# A nanobody against the helical face of a DUF488 protein

A tryptophan, flanked by charged and polar side chains, stood out on the helical face of the target, a DUF488 family protein from the Terrabacteria group. A nanobody directed at this face was varied by substitution, and each variant was compared with the best design so far, called the reference. Every structure and every judgement of binding came from computed predictions, and nothing was measured.

Target sequence: MHEITIGRIWDTSPSPLVFRVLVDRLWPRGIAKVRAPWDEWIKDAAPSTELRQWYGHNPERFPVFRDRYWQELTAREHQEPLNQLVRRAETQPLMLLTATKETEWSHLPILRDFLREIGHDHRN

Starting nanobody: QLQLVESGGGLVQAGGSLRLSCTASGSIGLMGWFRQGPGKEREFVAYILWRGGSTYYADSVKGRFTISRDNAKNTLYLQMNSLKSEDTAVYYCAALIYRGYIVMVWGKGTRVTVSS

The two are predicted to dock like this:
């Protein structure tokens, strides 16, 4: 599995060697599709609308948000969007993108850690 | 073929403690516990990462349950304290692996009954 990194949509650099995926449930305001700095939008891997609204990007709520989002990622309905992300990371370096102000308090570190664990197979 | 074998279930009084174990037939990255109460859907309880040992809990068990693992023994543990009647369930060890597609592997489960 190739490297998985995280970033903001505003801080990405063009690279033919990195596959960039927006993982926000909502399309960022002010960005036309023809100017989008990502290769794919996989909104269904993002936190649910209810969880996103509850969290409100409040760092004091992050420990609870982290645990709840992890719970969502293990649910059956998230298997297909997660499969898409793992498949991309198998073929080239993957960058997960968000429009949120601070990536450290976003869902991206949690998703990155989840994908890294899935790609870590048992060893003999 | 990956196999998961749970043990440690039983009958316990409310307020009591119980420790579950799960032995895996191989080394796995992502392991966790799920449970299914009477008439309910199977629900997430806890996960622990192989790398770094970070832990994740459902709200309903946070502060009362502790997940841990012994990677040398391929063994996963769930320490359950301050048990409540709503914790009554069949507890399943689970592993999330990738074999060209994400697959959830389940143990057969171990029953926990919390009496008042």

Residues were numbered sequentially along each chain, without an antibody numbering scheme. In the starting model, binder Leu30, Tyr47, Leu49 and Tyr56 surrounded that tryptophan, target Trp70. Binder Leu96, Tyr98 and Ile102 covered a hydrophobic patch formed by target Leu82, Val86, Phe114 and Ile118.

## 1. Thr55Pro/Tyr56His

Thr55Pro/Tyr56His ranked far worse than the starting design. The backbone of binder Thr55 had hydrogen-bonded to target Arg66, while binder Tyr56 lay against target Arg66, Asp67 and Trp70. Proline constrains the backbone and histidine offers a smaller, more polar ring, so either could have been responsible, but the variant could not be placed reliably.

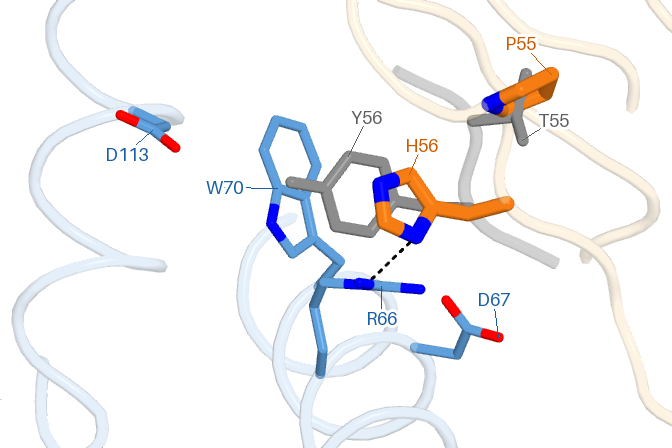
Thr55Pro/Tyr56His beside target Arg66, Asp67 and Trp70, with old side chains gray, new ones orange and target residues blue. These views use one predicted model apiece and draw its polar contacts as dashes; the text counts only contacts that most of the models share.

## 2. Tyr47His/Tyr56Asn

A large predicted loss followed Tyr47His/Tyr56Asn. Both tyrosines had rested on target Trp70, and Tyr47 also reached target Thr74. The new binding arrangement was uncertain, although smaller polar side chains would plausibly cover the indole ring less well.

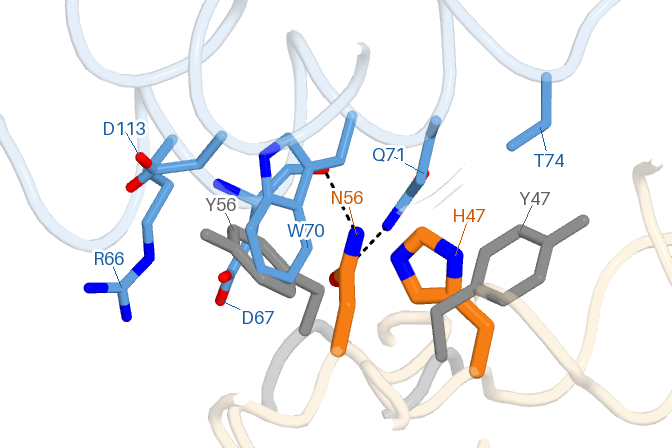
Tyr47His/Tyr56Asn with target Arg66, Trp70 and Thr74.

## 3. Thr55Gln

Thr55Gln left the ranking essentially unchanged and was not retained. Glutamine kept the hydrogen bond to target Arg66. That bond came from the binder's backbone, which probably explained why a different polar side chain was tolerated.

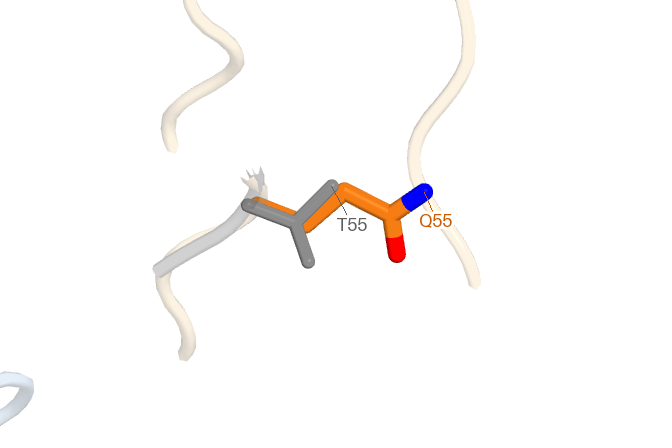
Thr55Gln, with no target residue near enough to be drawn.

## 4. Ser27Gln

The Ser27Gln variant ranked about level with the starting design, which remained the reference. Serine had lain against target His122 and shared a backbone hydrogen bond with it, whereas glutamine only grazed target Asp121 and Arg123. This contact with the target's tail apparently mattered little in the starting design.

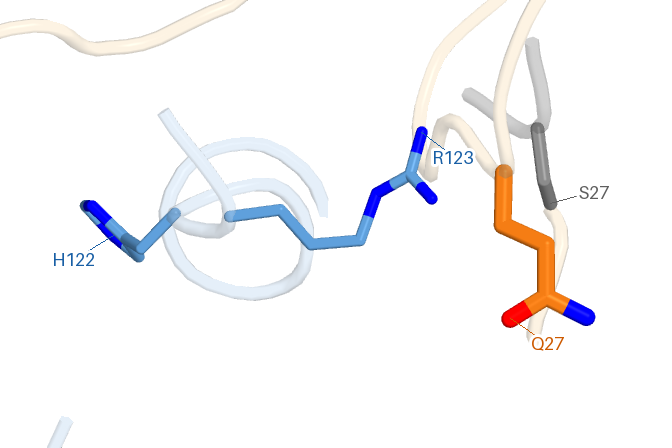
Ser27Gln near target His122 and Arg123.

## 5. Arg51Asn/Tyr56Asp

Arg51Asn/Tyr56Asp gave a much poorer predicted binder. Binder Arg51 had made a backbone hydrogen bond to target Glu117, but no dependable model showed what became of it. Removing a positive charge and putting a carboxylate in place of the ring beside target Asp67 and Trp70 may have combined repulsion with lost packing.

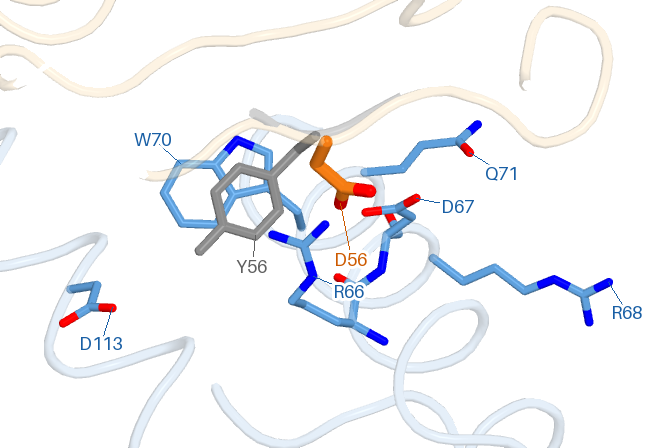
Tyr56Asp, overlaid on the reference pose, near target Arg66, Asp67 and Trp70.

## 6. Trp50Arg/Tyr98Trp

Trp50Arg/Tyr98Trp produced a predicted gain and became the reference. Binder Trp98 kept the tyrosine's contacts with target Val86, Glu90 and Ile118, extended to target Asn83 and Arg87, and hydrogen-bonded to Glu90. Nearby, the backbone of binder Gly100 gained a bond to Arg87.

Binder Arg50 preserved the backbone bond to target Glu117 but gave up packing against target His120. The larger ring at position 98 seemed the likelier source of the gain, although this pair could not separate the substitutions.

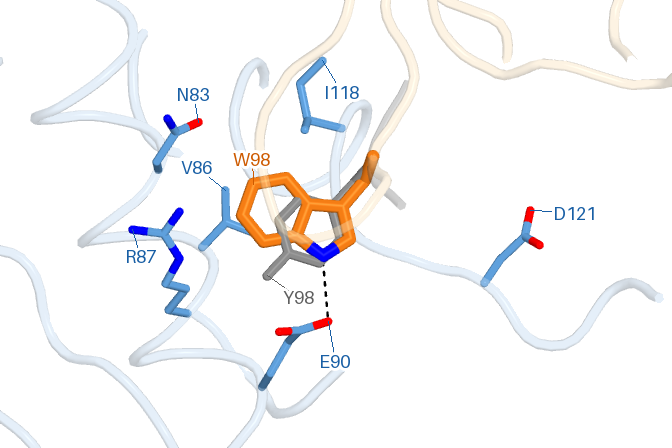
Tyr98Trp among target Asn83, Val86, Arg87, Glu90 and Ile118.

## 7. Trp98Ile

Trp98Ile ranked worse than the new reference. Isoleucine still touched target Val86 and Ile118 and reached Met1, but it lost target Asn83, Arg87 and Glu90. The nanobody shifted, and its Gly100 hydrogen bond disappeared. Hydrophobicity alone thus seemed insufficient where an indole had supplied both breadth and a hydrogen-bond donor.

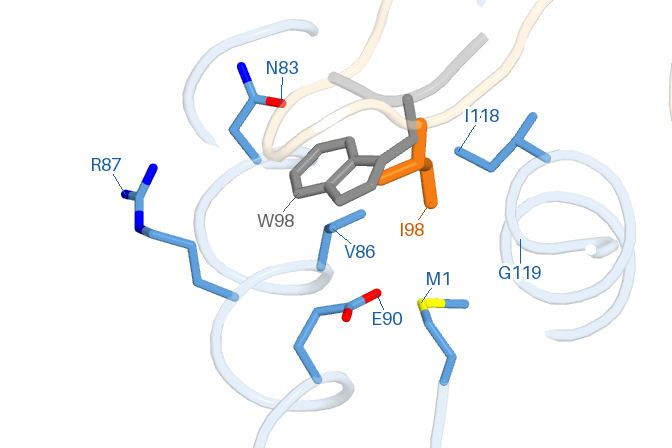
Trp98Ile with target Met1, Val86, Glu90 and Ile118.

## 8. Gly53Leu

Gly53Leu was expected to help binding and was carried forward. Neither glycine nor leucine made a persistent contact with the target, so the benefit had no direct explanation. Elsewhere, binder Ser27 gained hydrogen bonds to target His120 and the backbone of target Arg123, and binder Arg50 settled against His120. An indirect effect on loop shape was possible.

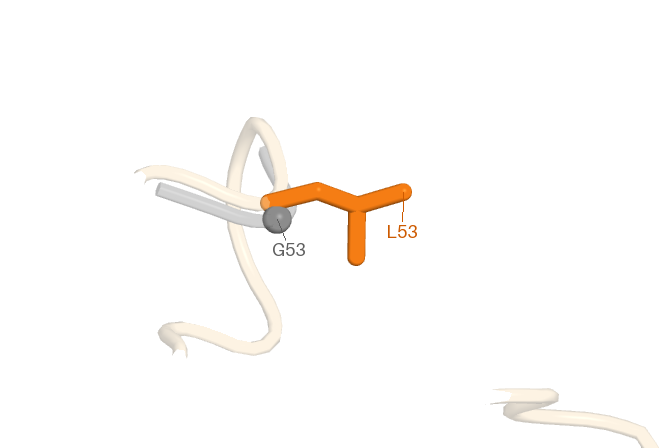
Gly53Leu, with no target residue close enough to appear.

## 9. Tyr47Ser/Tyr56Gln

With Tyr47Ser/Tyr56Gln, the design ranked far worse. Both new side chains hydrogen-bonded to target Trp70, but position 47 no longer packed against target Trp70 or Thr74, and position 56 lost target Arg66. Hydrogen bonds from binder Ser27 and Arg51 also disappeared. The new polar contacts, including a salt bridge from binder Arg50 to target Asp121, appeared to be a poor exchange for aromatic packing.

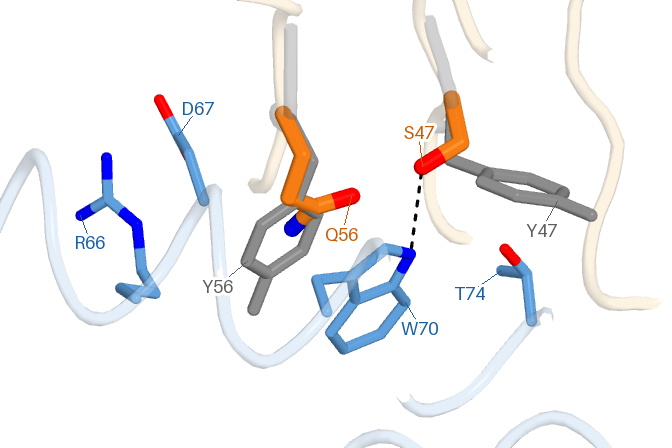
Tyr47Ser/Tyr56Gln around target Trp70, with Arg66 and Thr74.

## 10. Arg51Lys

Arg51Lys brought a predicted loss. Arginine had held a backbone hydrogen bond to target Glu117 despite lying near the like charge of target Arg116. Lysine made no lasting contact, and binder Ser27 lost its hydrogen bonds. Because the charge was conserved, arginine's reach or shape may have helped position this loop.

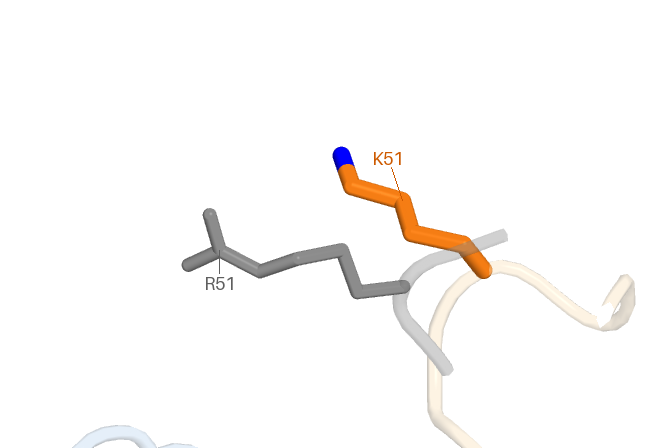
Arg51Lys, with the earlier binder overlaid on the new pose and no target residue near enough to be drawn.

## 11. Arg50Leu

Arg50Leu was expected to hurt binding. Leucine retained both the backbone bond to target Glu117 and the packing against target His120, so local contacts did not explain the result. The losses lay further away, where binder Ser27 lost its bonds and binder Ile102 parted from target Ile118.

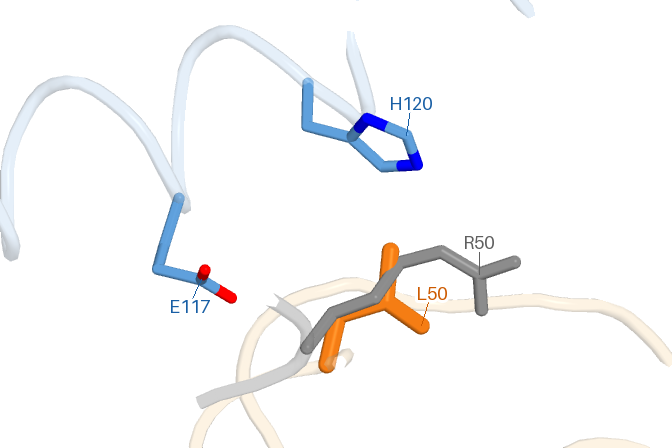
Arg50Leu beside target Glu117 and His120.

## 12. Gly26Trp/Leu49Lys

Gly26Trp/Leu49Lys led to a large predicted loss. Binder Trp26 lay against target His122 and Arg123, but its neighbour Ser27 lost its hydrogen bonds. Binder Lys49 stayed against target Trp70 and Glu117 and added a salt bridge to target Asp113. The cost of burying a charge beside the indole, or of crowding the target's tail, may have outweighed these additions.

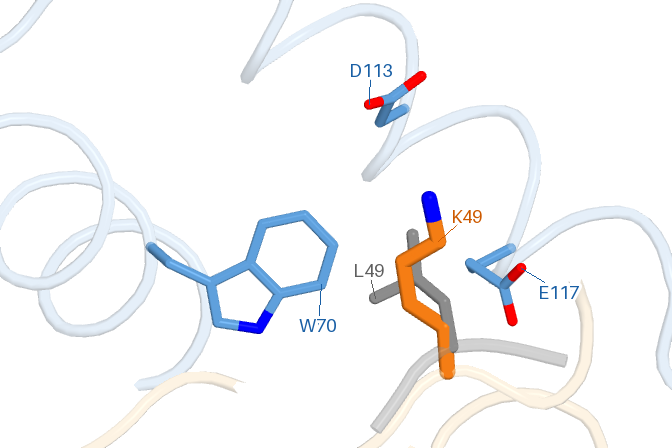
Leu49Lys with target Trp70, Asp113 and Glu117.

## 13. Leu49Val/Tyr56Val

The Leu49Val/Tyr56Val variant was a far poorer predicted binder. Both valines still touched target Trp70, and position 56 exchanged target Arg66 for Asp67. Short, branched side chains probably filled the space around the indole less completely, though the share of each substitution was unknown.

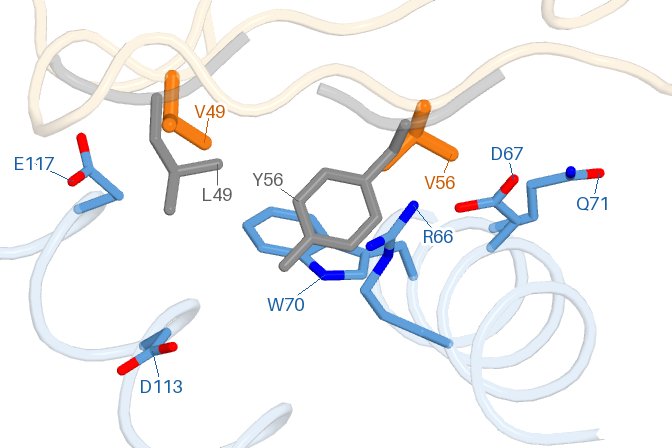
Leu49Val/Tyr56Val near target Arg66, Asp67, Trp70 and Glu117.

## 14. Ser27His

Ser27His ranked worse. Histidine lost the serine's bonds to target His120 and Arg123 and found no stable partner, although binder Gly29 gained a backbone bond to target Asp121. Glutamine had been tolerated here before those serine bonds formed, so the difference could have reflected either the side chain or the changed reference.

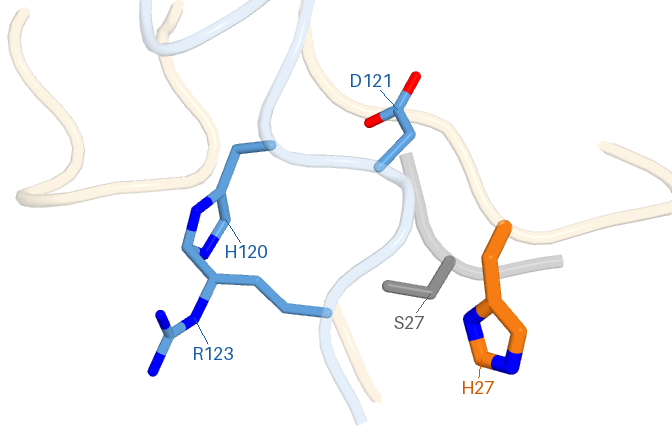
Ser27His near target His120, Asp121 and Arg123.

## 15. Trp98Tyr/Val103Thr

A predicted loss accompanied Trp98Tyr/Val103Thr. The restored tyrosine hydrogen-bonded to target Glu90 and, through its backbone, to target Ile118, but it no longer covered target Asn83 or Arg87. The bond from binder Gly100 was lost again. Binder position 103 had no lasting contact in either form, so the smaller ring was the likelier cause, in keeping with Trp98Ile.

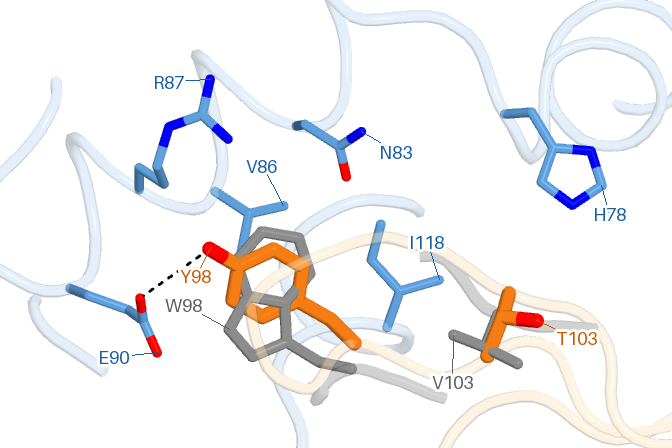
Trp98Tyr/Val103Thr with target Asn83, Val86, Arg87 and Glu90.

## 16. Leu30Phe/Leu96Ile

Leu30Phe/Leu96Ile made a poorer predicted binder. Phenylalanine extended the contacts of position 30 from target Trp70 and Phe114 to Glu117 and Ile118. Binder Ile96, however, only brushed target Phe114 and Ile118, and both it and binder Tyr47 lost target Thr74. Either the bulky ring or the altered branching could have disturbed the fit.

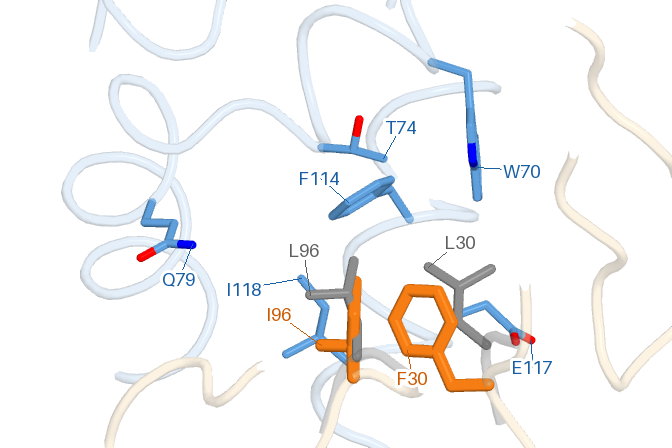
Leu30Phe/Leu96Ile among target Trp70, Thr74, Phe114 and Ile118.

## 17. Leu30Ile

Leu30Ile ranked better and was retained. Isoleucine reached target Trp70, Phe114, Glu117 and Ile118, as phenylalanine had, but with less bulk. Binder Tyr57 gained a backbone bond to target Asp67, while binder Ser27 and Arg50 lost backbone bonds and binder Leu96 left target Phe114. A closer fit between the tryptophan and the hydrophobic patch may have outweighed those losses.

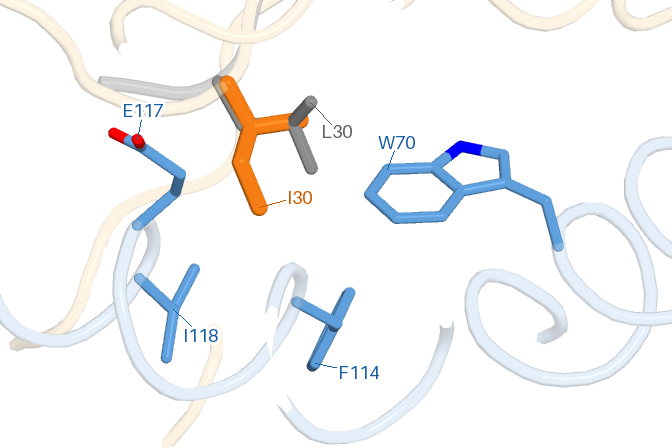
Leu30Ile with target Trp70, Phe114, Glu117 and Ile118.

## What the predictions favored

The best design carried Leu30Ile/Trp50Arg/Gly53Leu/Tyr98Trp. It ranked far better than the start, and its interface was predicted with confidence.

Final nanobody: QLQLVESGGGLVQAGGSLRLSCTASGSIGIMGWFRQGPGKEREFVAYILRRGLSTYYADSVKGRFTISRDNAKNTLYLQMNSLKSEDTAVYYCAALIWRGYIVMVWGKGTRVTVSS

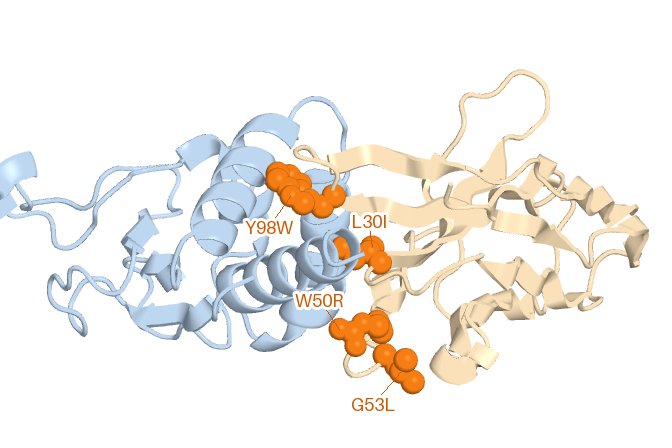
The final complex, with the target pale blue, the binder pale orange and side chains that differ from the start as orange spheres.

The predictions favored enclosing target Trp70 with aromatic and aliphatic side chains: tyrosines at binder positions 47 and 56, leucine at 49 and isoleucine at 30. Every variant that replaced Tyr56 ranked far worse, although each carried a second substitution. Over target Val86 and Ile118, the preferred residue was tryptophan at binder position 98, broad enough to reach target Asn83 and Arg87 while bonding to Glu90. Binder Ile102 covered the adjoining hydrophobic surface.

At the polar rim, the models preferred arginines at binder positions 50 and 51 and serine at 27, near target Glu117 and His120. Leucine at binder position 53 helped without steady contact, and position 55 accepted glutamine. Salt bridges from binder Asp59 and Lys62 to target Arg68 and Asp67 persisted but were never tested.

The predictions argued against smaller or more polar side chains around target Trp70 and against shrinking binder Trp98. Added hydrogen bonds or salt bridges did not rescue variants that disturbed this packing.